Researcher: The target is a DUF2190 domain-containing protein from Bacillota: MSISFKGFGEKAATFKAGEGLTAGVPVKAGAGYTAAPCAAGDLFCGVSLNVDGGYAAVQLSGFAVLPYTGTAPSAGYNALAADGSGGVKVLEGGRVLLVVHVDETAKTVGVMM

The starting minibinder is: PRIYEEDGKYKVENDGDPDRKVISVPYDSYNNRWTFLLKKGDEVITVIIYGDSPEEVEEAIRELLA

Modelled complex:
């Protein structure tokens, strides 16, 4: 028996899809209920789960697995910002999130939003 | 609505009602998670369903759109 955080605590909402937004990336809130893709260093409010038809399903809380670049995060609290390439990076001033797992082979980080 | 598989991806065939339809039906097999964008009247909503049975999910979505 193993421990899994898949699906834990997630809440999602519907946004208008900002220009260029794809699924599986950090997003930021724009005007008029828009979810926009993040530039490198941006604080993200959530992760896009589905983008289609001009709409986005955005996960705003709960457990998420995201790709990372740069320094590998470590278990515990890490300051994370968008890396501009669809993932996250450790960055002073970023969003402080609990990291529960790091897969250094896959370059992914499991975070609790 | 009817969910079917084409080229390893799930797609949807709606029944023609413009006010009650599935916009998108991506399935994340890693999490066994369906993340639907649904039009219901003037609103577009997100519905998350966990499961690996497209037939059961299809039935649930029909009920939600009714």
């Amino acid at each position: 028996m193993s421990i899994s955080f898949k699906g834990f605590g997630e809440k999602a909402a519907t946004f208008k899809a900002g220009e260029g937004l794809t699924a599986g990336v950090p997003v930021k809130a724009g005007a008029g209920y828009t979810a926009a893709p993040c530039a490198a260093g941006d604080l993200f409010c959530g992760v896009s789960l589905n983008v289609d038809g001009g709409y986005a399903a955005v996960q705003l809380s709960g457990f998420a697995v995201l790709p990372y670049t740069g320094t590998a995060p470590s278990a515990g609290y890490n300051a994370l910002a968008a890396d501009g390439s669809g993932g996250v990076k450790v960055l002073e001033g970023g969003r402080v999130l609990l990291v529960v797992h790091v897969d250094e082979t896959a370059k992914t980080v499991g975070v609790m939003m | 609505p009817r969910i079917y598989e084409e080229d390893g991806k799930y797609k949807v065939e709606n029944d023609g009602d413009p006010d009650r339809k599935v916009i998108s039906v991506p399935y994340d097999s890693y999490n066994n998670r369906w993340t639907f964008l649904l039009k219901k009247g003037d609103e577009v909503i997100t519905v998350i369903i966990y499961g690996d049975s497209p037939e059961e999910v299809e039935e649930a979505i029909r009920e939600l759109l009714a």

Modeller: All structures and outcomes here are computed predictions, not measurements.

Researcher: What does Ile23Ala + Leu37Tyr + Ile48Met do to the binder?

Modeller: Ile23 is in a loop and the others are in strands, with no reliable starting pose to show what they touch. The candidate ranks worse. Its placement is also uncertain, so contacts offer no explanation.

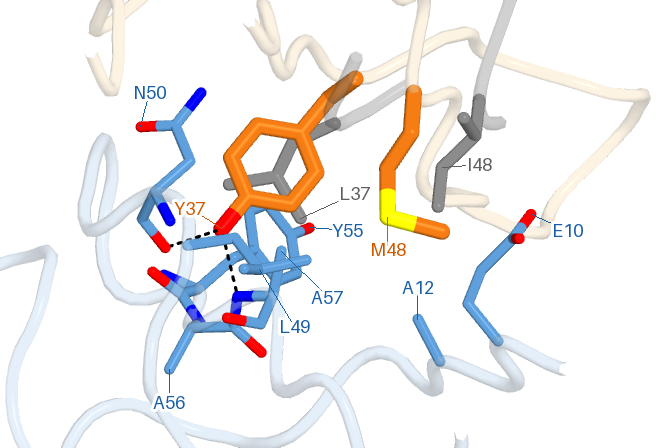
Leu37Tyr + Ile48Met with target Ala12, Leu49 and Tyr55, showing old side chains in gray, new ones in orange and target residues in blue. Throughout, dashed lines are the polar contacts of just the one model drawn; some don't hold up in repeat predictions, and the text doesn't count them.

Researcher: And Ser24Glu + Thr35Leu + Tyr50Gln?

Modeller: These loop and strand positions likewise have no known partners. Predicted binding is reduced, again without a trustworthy pose to interpret.

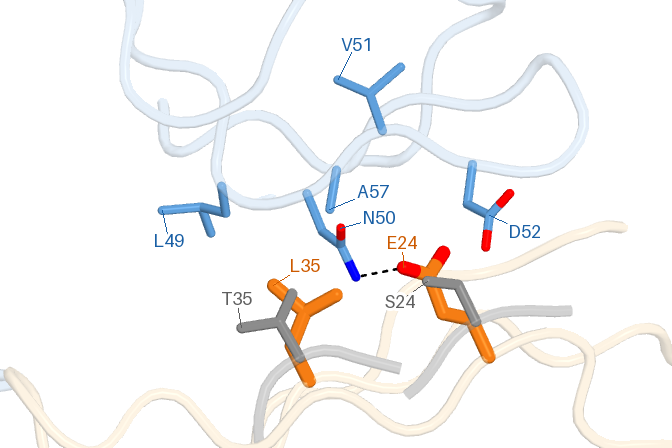
Ser24Glu + Thr35Leu with target Leu49, Asn50 and Asp52.

Researcher: What about Ile23Arg alone?

Modeller: The loop isoleucine has no established contact. The swap is predicted to be beneficial and is carried forward. A defined pose emerges, with Arg23 against target Asp52. A positive side chain plausibly suits that acidic spot.

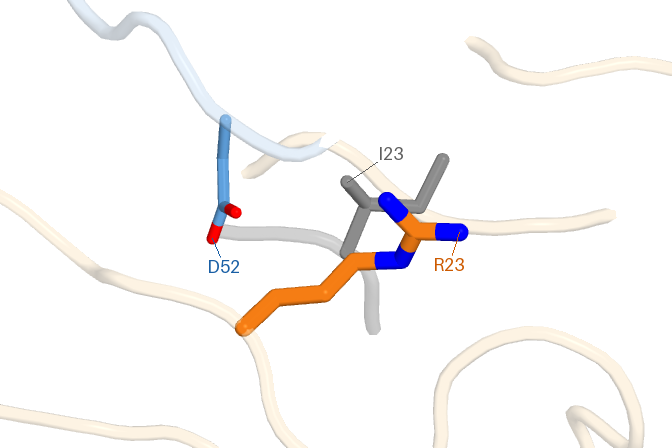
Ile23Arg with target Asp52, the two binders superimposed.

Researcher: How does Tyr30Asp + Asn31Trp + Thr46Tyr fare?

Modeller: In a binder loop, Tyr30 makes a backbone hydrogen bond to target Lys6 and lies against Phe63 and Val65, while Asn31 grazes the same area. Strand residue Thr46 hydrogen-bonds to target Thr14 through backbone and side chain, and touches Ala57. The candidate falls far behind in the prediction. No dependable pose remains, perhaps because the new aromatic rings crowd the interface.

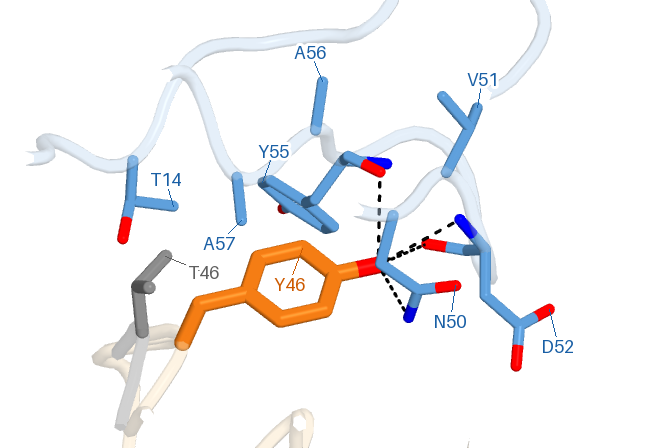
Thr46Tyr with target Thr14, Tyr55 and Ala57.

Researcher: What happens with Ser24Tyr + Leu37Lys?

Modeller: Loop residue Ser24 hydrogen-bonds to target Asn50 and Asp52. Strand residue Leu37 rests on target residues 50 to 52 and 55 to 57. Predicted binding is greatly reduced, and the pose becomes uncertain. Lysine may be too polar for leucine's snug site, though tyrosine could share the blame.

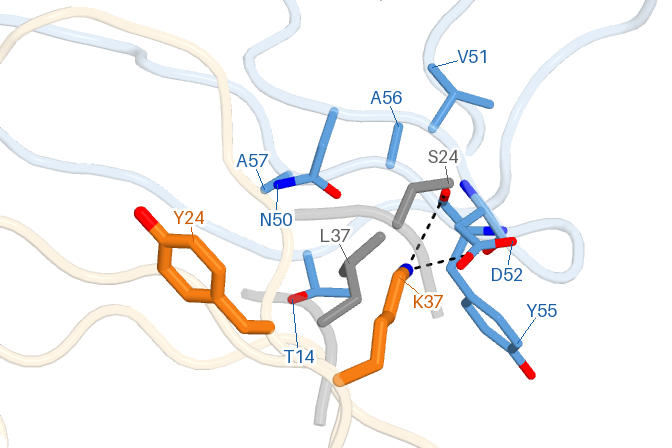
Ser24Tyr + Leu37Lys with target Asn50, Asp52 and Tyr55.

Researcher: And Ile3Val + Tyr30Asn + Asn31Lys + Ile48Leu?

Modeller: Ile3 has no steady target contact, and Tyr30 lies on the target's Lys6 and Phe63 patch, which Asn31 skims. Strand residue Ile48 only brushes target Glu10, Ala12 and Leu49. This ranks far better and becomes the best design so far. Lys31 forms a salt bridge with target Glu10, lies against Phe63 and hydrogen-bonds to its backbone. Leu48 settles onto target Ala12, and Asn30 keeps the backbone bond. Lysine's reach and charge probably help, but no swap is isolated.

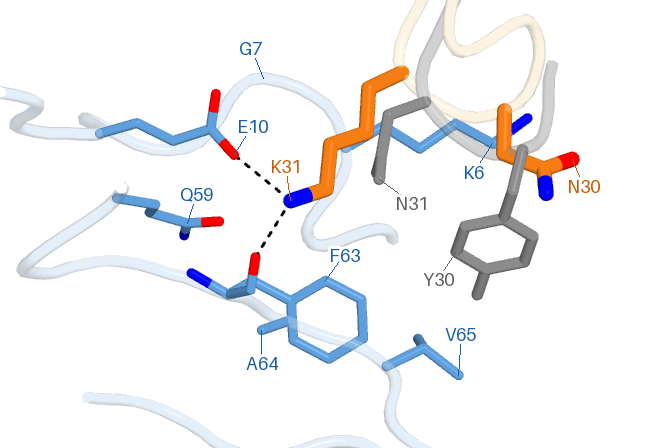
Tyr30Asn + Asn31Lys with target Lys6, Glu10 and Phe63.

Researcher: What of the strand swaps Arg33Tyr + Thr46Gln + Tyr50Asn?

Modeller: Arg33 has a salt bridge to target Glu10 and touches Leu49. Tyr50 also hydrogen-bonds to target Glu10, and Thr46 holds target Thr14. The set is predicted to be strongly deleterious, leaving no reliable pose. Disturbing both anchoring sites together is a likely cause.

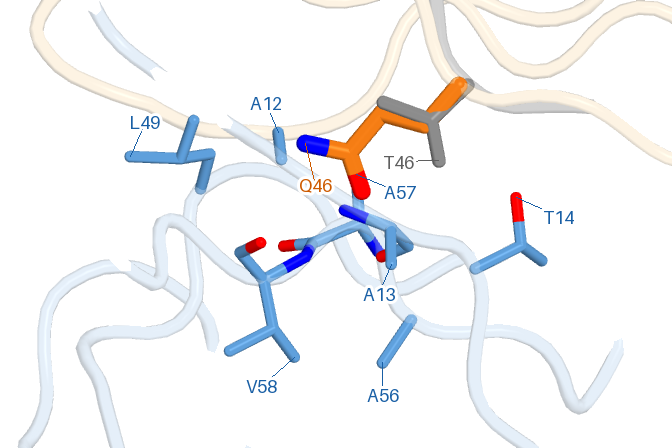
Thr46Gln with target Ala12, Thr14 and Ala57, overlaid on the earlier pose.

Researcher: And Thr35Leu + Thr46Gln?

Modeller: Strand residue Thr35 rests on target Leu49 and Asn50, with a backbone bond to the latter, while Thr46 bonds to target Thr14. It ranks far worse, and its placement is unresolved. Compact, strand-favoring threonines may fit where longer side chains cannot.

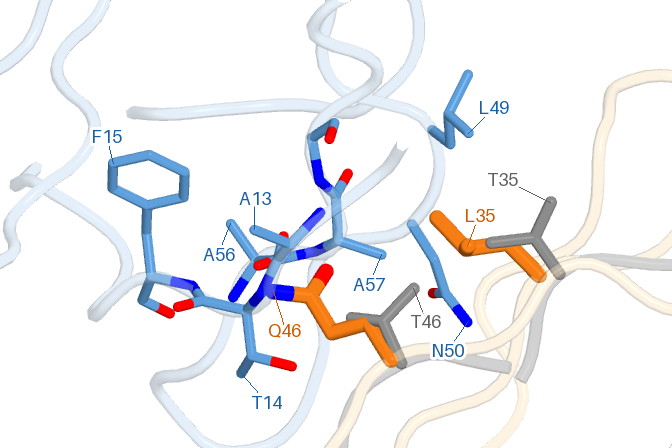
Thr35Leu + Thr46Gln with target Thr14, Leu49 and Asn50, overlaid on the earlier pose.

Researcher: How about Arg23Ile + Asn30Asp + Lys31Arg in the loops?

Modeller: Arg23 now just grazes target Asp52, Asn30 bonds to target Lys6, and Lys31 links target Glu10 and Phe63. Predicted binding is sharply reduced. Ile23 touches target Asp52 and Tyr55, and Arg31 retains the salt bridge. However, the backbone bonds from binder positions 30 and 35 disappear, suggesting a shifted fit that the salt bridge cannot offset.

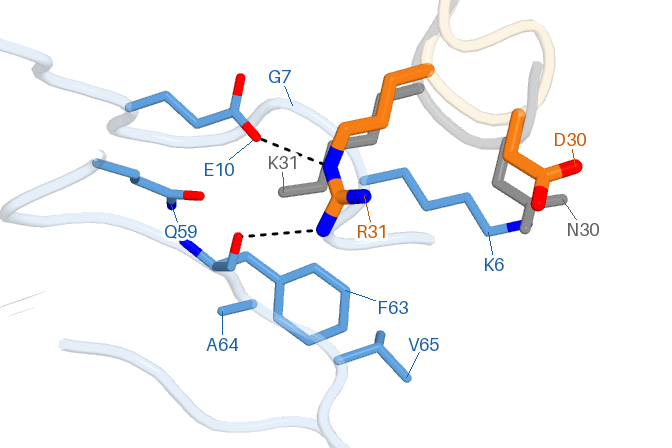
Asn30Asp + Lys31Arg with target Lys6, Glu10 and Phe63.

Researcher: What does Pro26Ser + Ala60Glu do?

Modeller: Strand residue Pro26 leans on target Asn50, while helical Ala60 has no steady contact. The candidate comes out ahead in the prediction, and both swaps stay. Ser26 hydrogen-bonds to target Asn50, and Arg23 gains a bond to the backbone of target Asp52. Serine, which can donate hydrogen bonds as proline cannot, is the likelier contributor, since Glu60 stays off the interface.

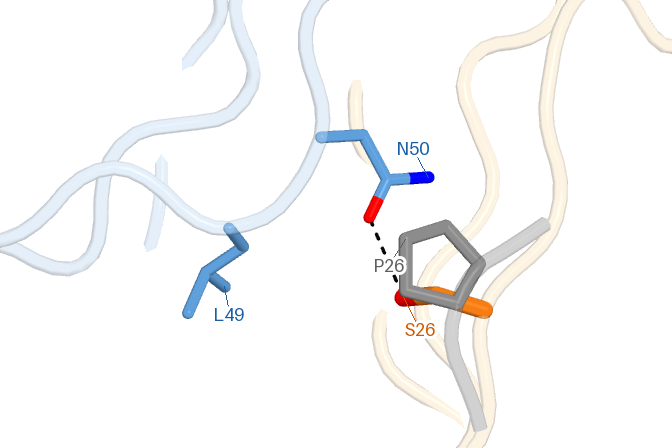
Pro26Ser with target Leu49 and Asn50.

Researcher: And Lys31Val + Phe36Met + Leu48Tyr?

Modeller: Lys31 spans target Lys6, Glu10 and Phe63. Strand residue Phe36 skims target Asn50, and Leu48 covers target Glu10 and Ala12. This ranks much worse. Tyr48 gains a bond to the backbone of target Glu10, and Met36 remains peripheral. Val31 still packs but loses the salt bridge and hydrogen bond, which probably costs more.

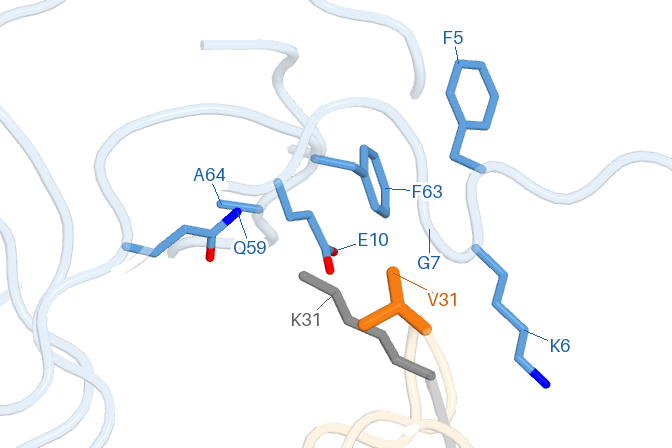
Lys31Val with target Lys6, Glu10 and Phe63.

Researcher: What about Ser26Pro + Lys31Asn + Phe36Leu + Leu48Ile?

Modeller: Ser26 bonds to target Asn50, which Phe36 grazes, while Lys31 and Leu48 both engage target Glu10. These swaps are predicted to be highly deleterious. Pro26 loses the hydrogen bond, and Asn31 and Ile48 make only glancing contact. Restoring these starting residues seems to loosen several parts of the interface together.

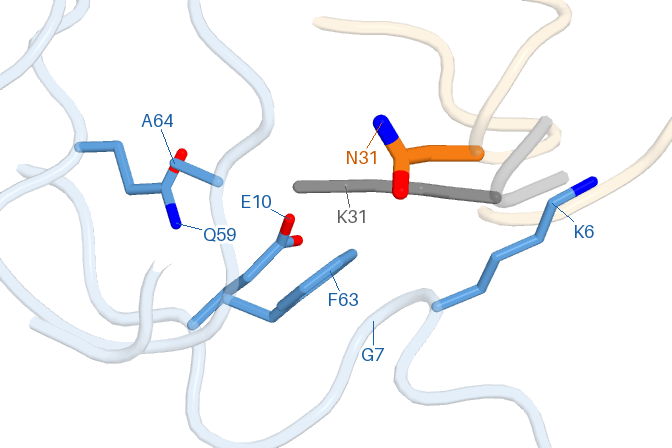
Lys31Asn with target Lys6, Glu10 and Phe63.

Researcher: How does Ser24Lys + Asn30Asp + Phe36Asp compare?

Modeller: Ser24 bonds to target Asn50 and touches Asp52, Asn30 has its backbone bond to target Lys6, and Phe36 is marginal. Predicted binding is improved, making this the best design so far. Lys24 makes backbone bonds to target Asn50 and Asp52 and bonds to Val51's backbone. Binder Arg20 takes over a salt bridge to target Asp52 from Arg23, while positions 30 and 36 keep their contacts. Positive charge beside the target's aspartate may help, though the credit cannot be divided.

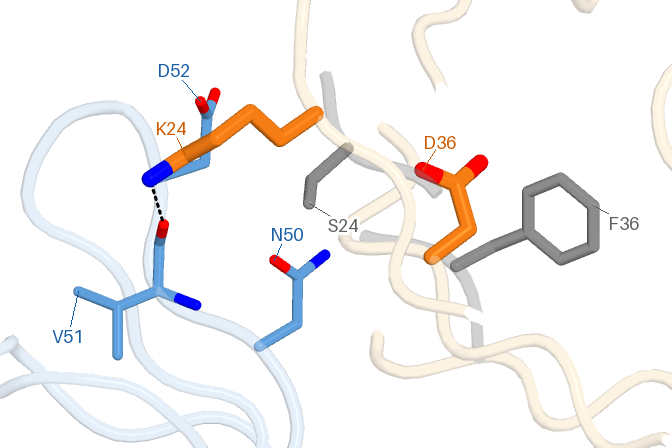
Ser24Lys + Phe36Asp with target Asn50, Val51 and Asp52.

Researcher: And Arg20Leu + Asp30Glu + Leu48Phe?

Modeller: Loop residue Arg20 pairs with target Asp52, Asp30 bonds to target Lys6, and Leu48 sits on target Glu10 and Ala12. The candidate comes out far behind in the prediction. Leu20 and Glu30 lose steady contact. Phe48 additionally reaches target Leu49, but Thr46 loses part of its hold. The ring may be prying that strand away, on top of the lost salt bridge.

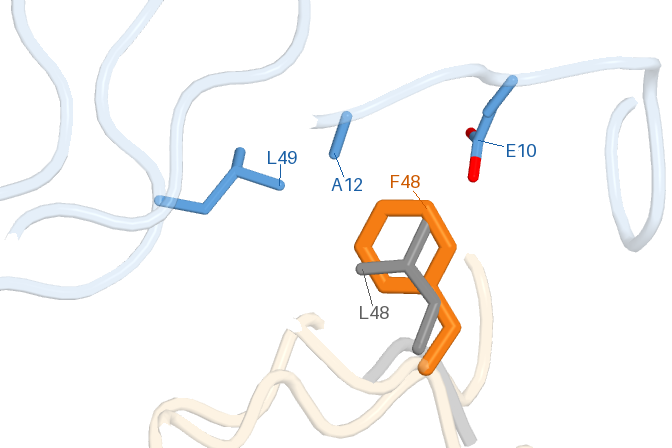
Leu48Phe with target Glu10, Ala12 and Leu49.

Researcher: What happens with Lys24Glu + Lys31Asp + Tyr50Leu?

Modeller: Lys24 lies against target Asp52, while Lys31 and Tyr50 both bond to target Glu10. Predicted binding is heavily reduced. Glu24 keeps its backbone bonds but puts negative charge beside target Asp52. Asp31 loses the salt bridge, and Leu50 has no steady contact. Charge mismatch at both acidic sites is a likely reason.

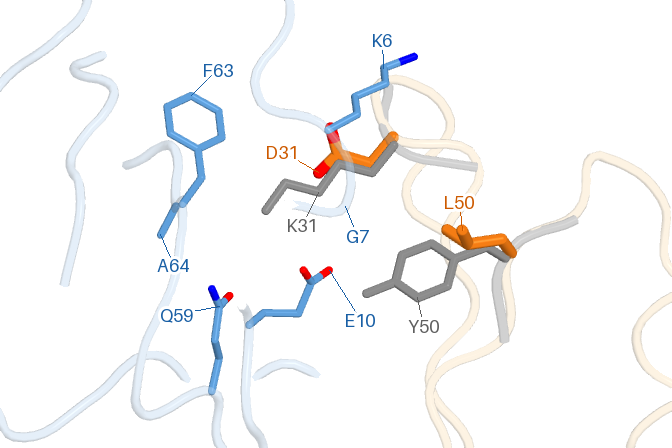
Lys31Asp + Tyr50Leu with target Lys6, Glu10 and Phe63.

Researcher: And Lys24Glu + Val25Thr + Asp36Arg + Thr46Asp?

Modeller: Lys24 holds target residues 50 to 52, and Val25 and Asp36 graze target Asn50. Thr46 bonds to target Thr14 amid Ala12, Ala13 and Ala57. It ranks far worse, with no credible pose. Repulsion at binder position 24 and a charge among the target's alanines could both contribute.

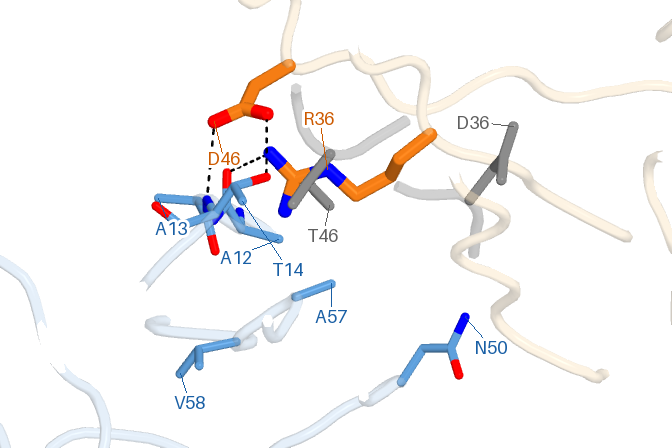
Asp36Arg + Thr46Asp with target Thr14, Asn50 and Ala57.

Researcher: What about Lys24Trp + Asp30Asn?

Modeller: Lys24 bonds to target Asn50, Val51 and Asp52, and Asp30 to target Lys6. The pair is predicted to be deleterious. Asn30 keeps its backbone bond. Trp24 rests on target Asp52 but retains only the bond to Asn50, suggesting that bulk does not replace lysine's polar contacts.

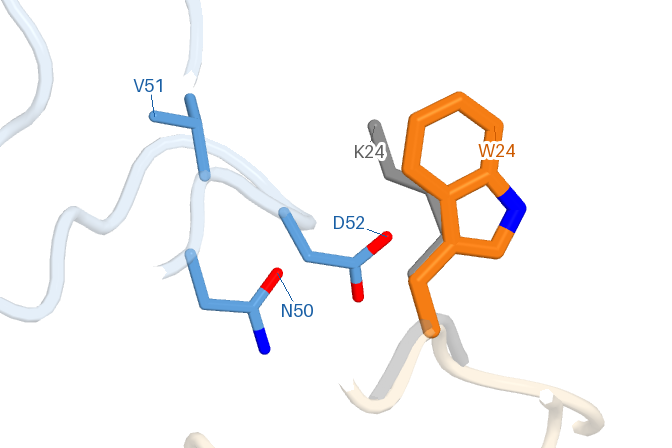
Lys24Trp with target Asn50, Val51 and Asp52.

Researcher: And Asp30Asn + Asp36Val + Leu37Gln + Thr46Arg?

Modeller: Asp30 bonds to target Lys6, and Asp36 is peripheral. Leu37 fills the patch around target Val51 and Tyr55, and Thr46 holds target Thr14. This finishes far behind in the prediction and has no reliable pose. Longer polar residues at binder positions 37 and 46 probably fit poorly.

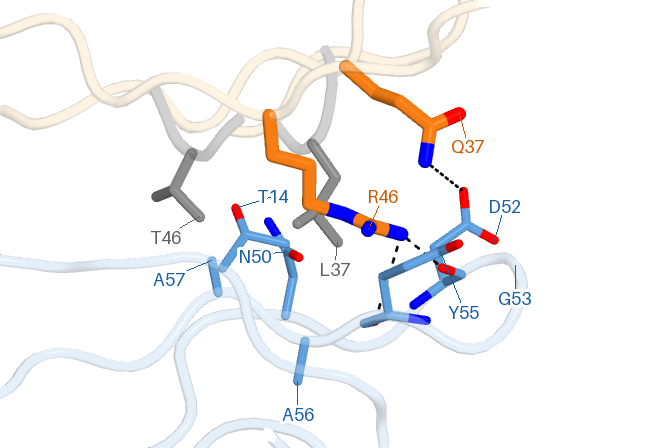
Leu37Gln + Thr46Arg with target Thr14, Tyr55 and Ala57.

Researcher: Which design is best overall?

Modeller: The one carrying Ile3Val + Ile23Arg + Ser24Lys + Pro26Ser + Tyr30Asp + Asn31Lys + Phe36Asp + Ile48Leu + Ala60Glu. It ranks far better than the start and has a confidently predicted interface: PRVYEEDGKYKVENDGDPDRKVRKVSYDSDKNRWTDLLKKGDEVITVLIYGDSPEEVEEEIRELLA

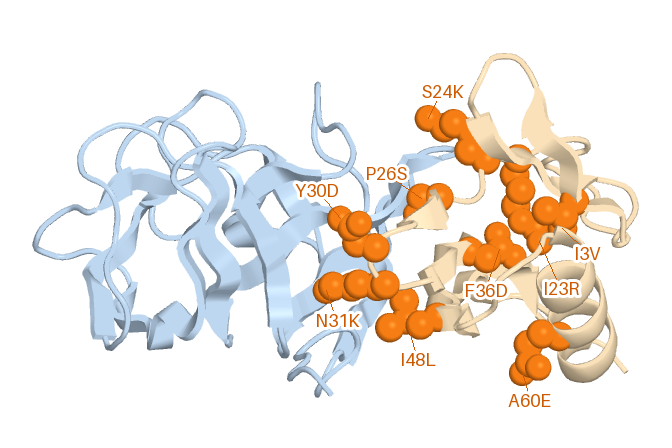
The final complex, with the target pale blue, the binder pale orange and side chains that differ from the start as orange spheres.

Researcher: What does this target want from a binder?

Modeller: The predictions favor positive and hydrogen-bonding side chains at its acidic sites. Binder Lys31, Arg33 and Tyr50 meet target Glu10, while binder Arg20 and Lys24 meet target Asp52.

They also favor backbone hydrogen bonds along the target's strands, with compact side chains nearby: binder Ser26 and Thr35 at target Leu49 and Asn50, and binder Val44 and Thr46 at target Thr14. Binder Leu37 and Leu48 supply moderately sized hydrophobic packing, and aspartate or asparagine at binder position 30 can keep the backbone bond to target Lys6.

They disfavor acids at binder positions 24 and 31, polar residues at 37 and aromatic rings at 48. Every candidate replacing binder Thr46 loses its pose. Those swaps all come with others, so the preferences for individual positions remain inferences.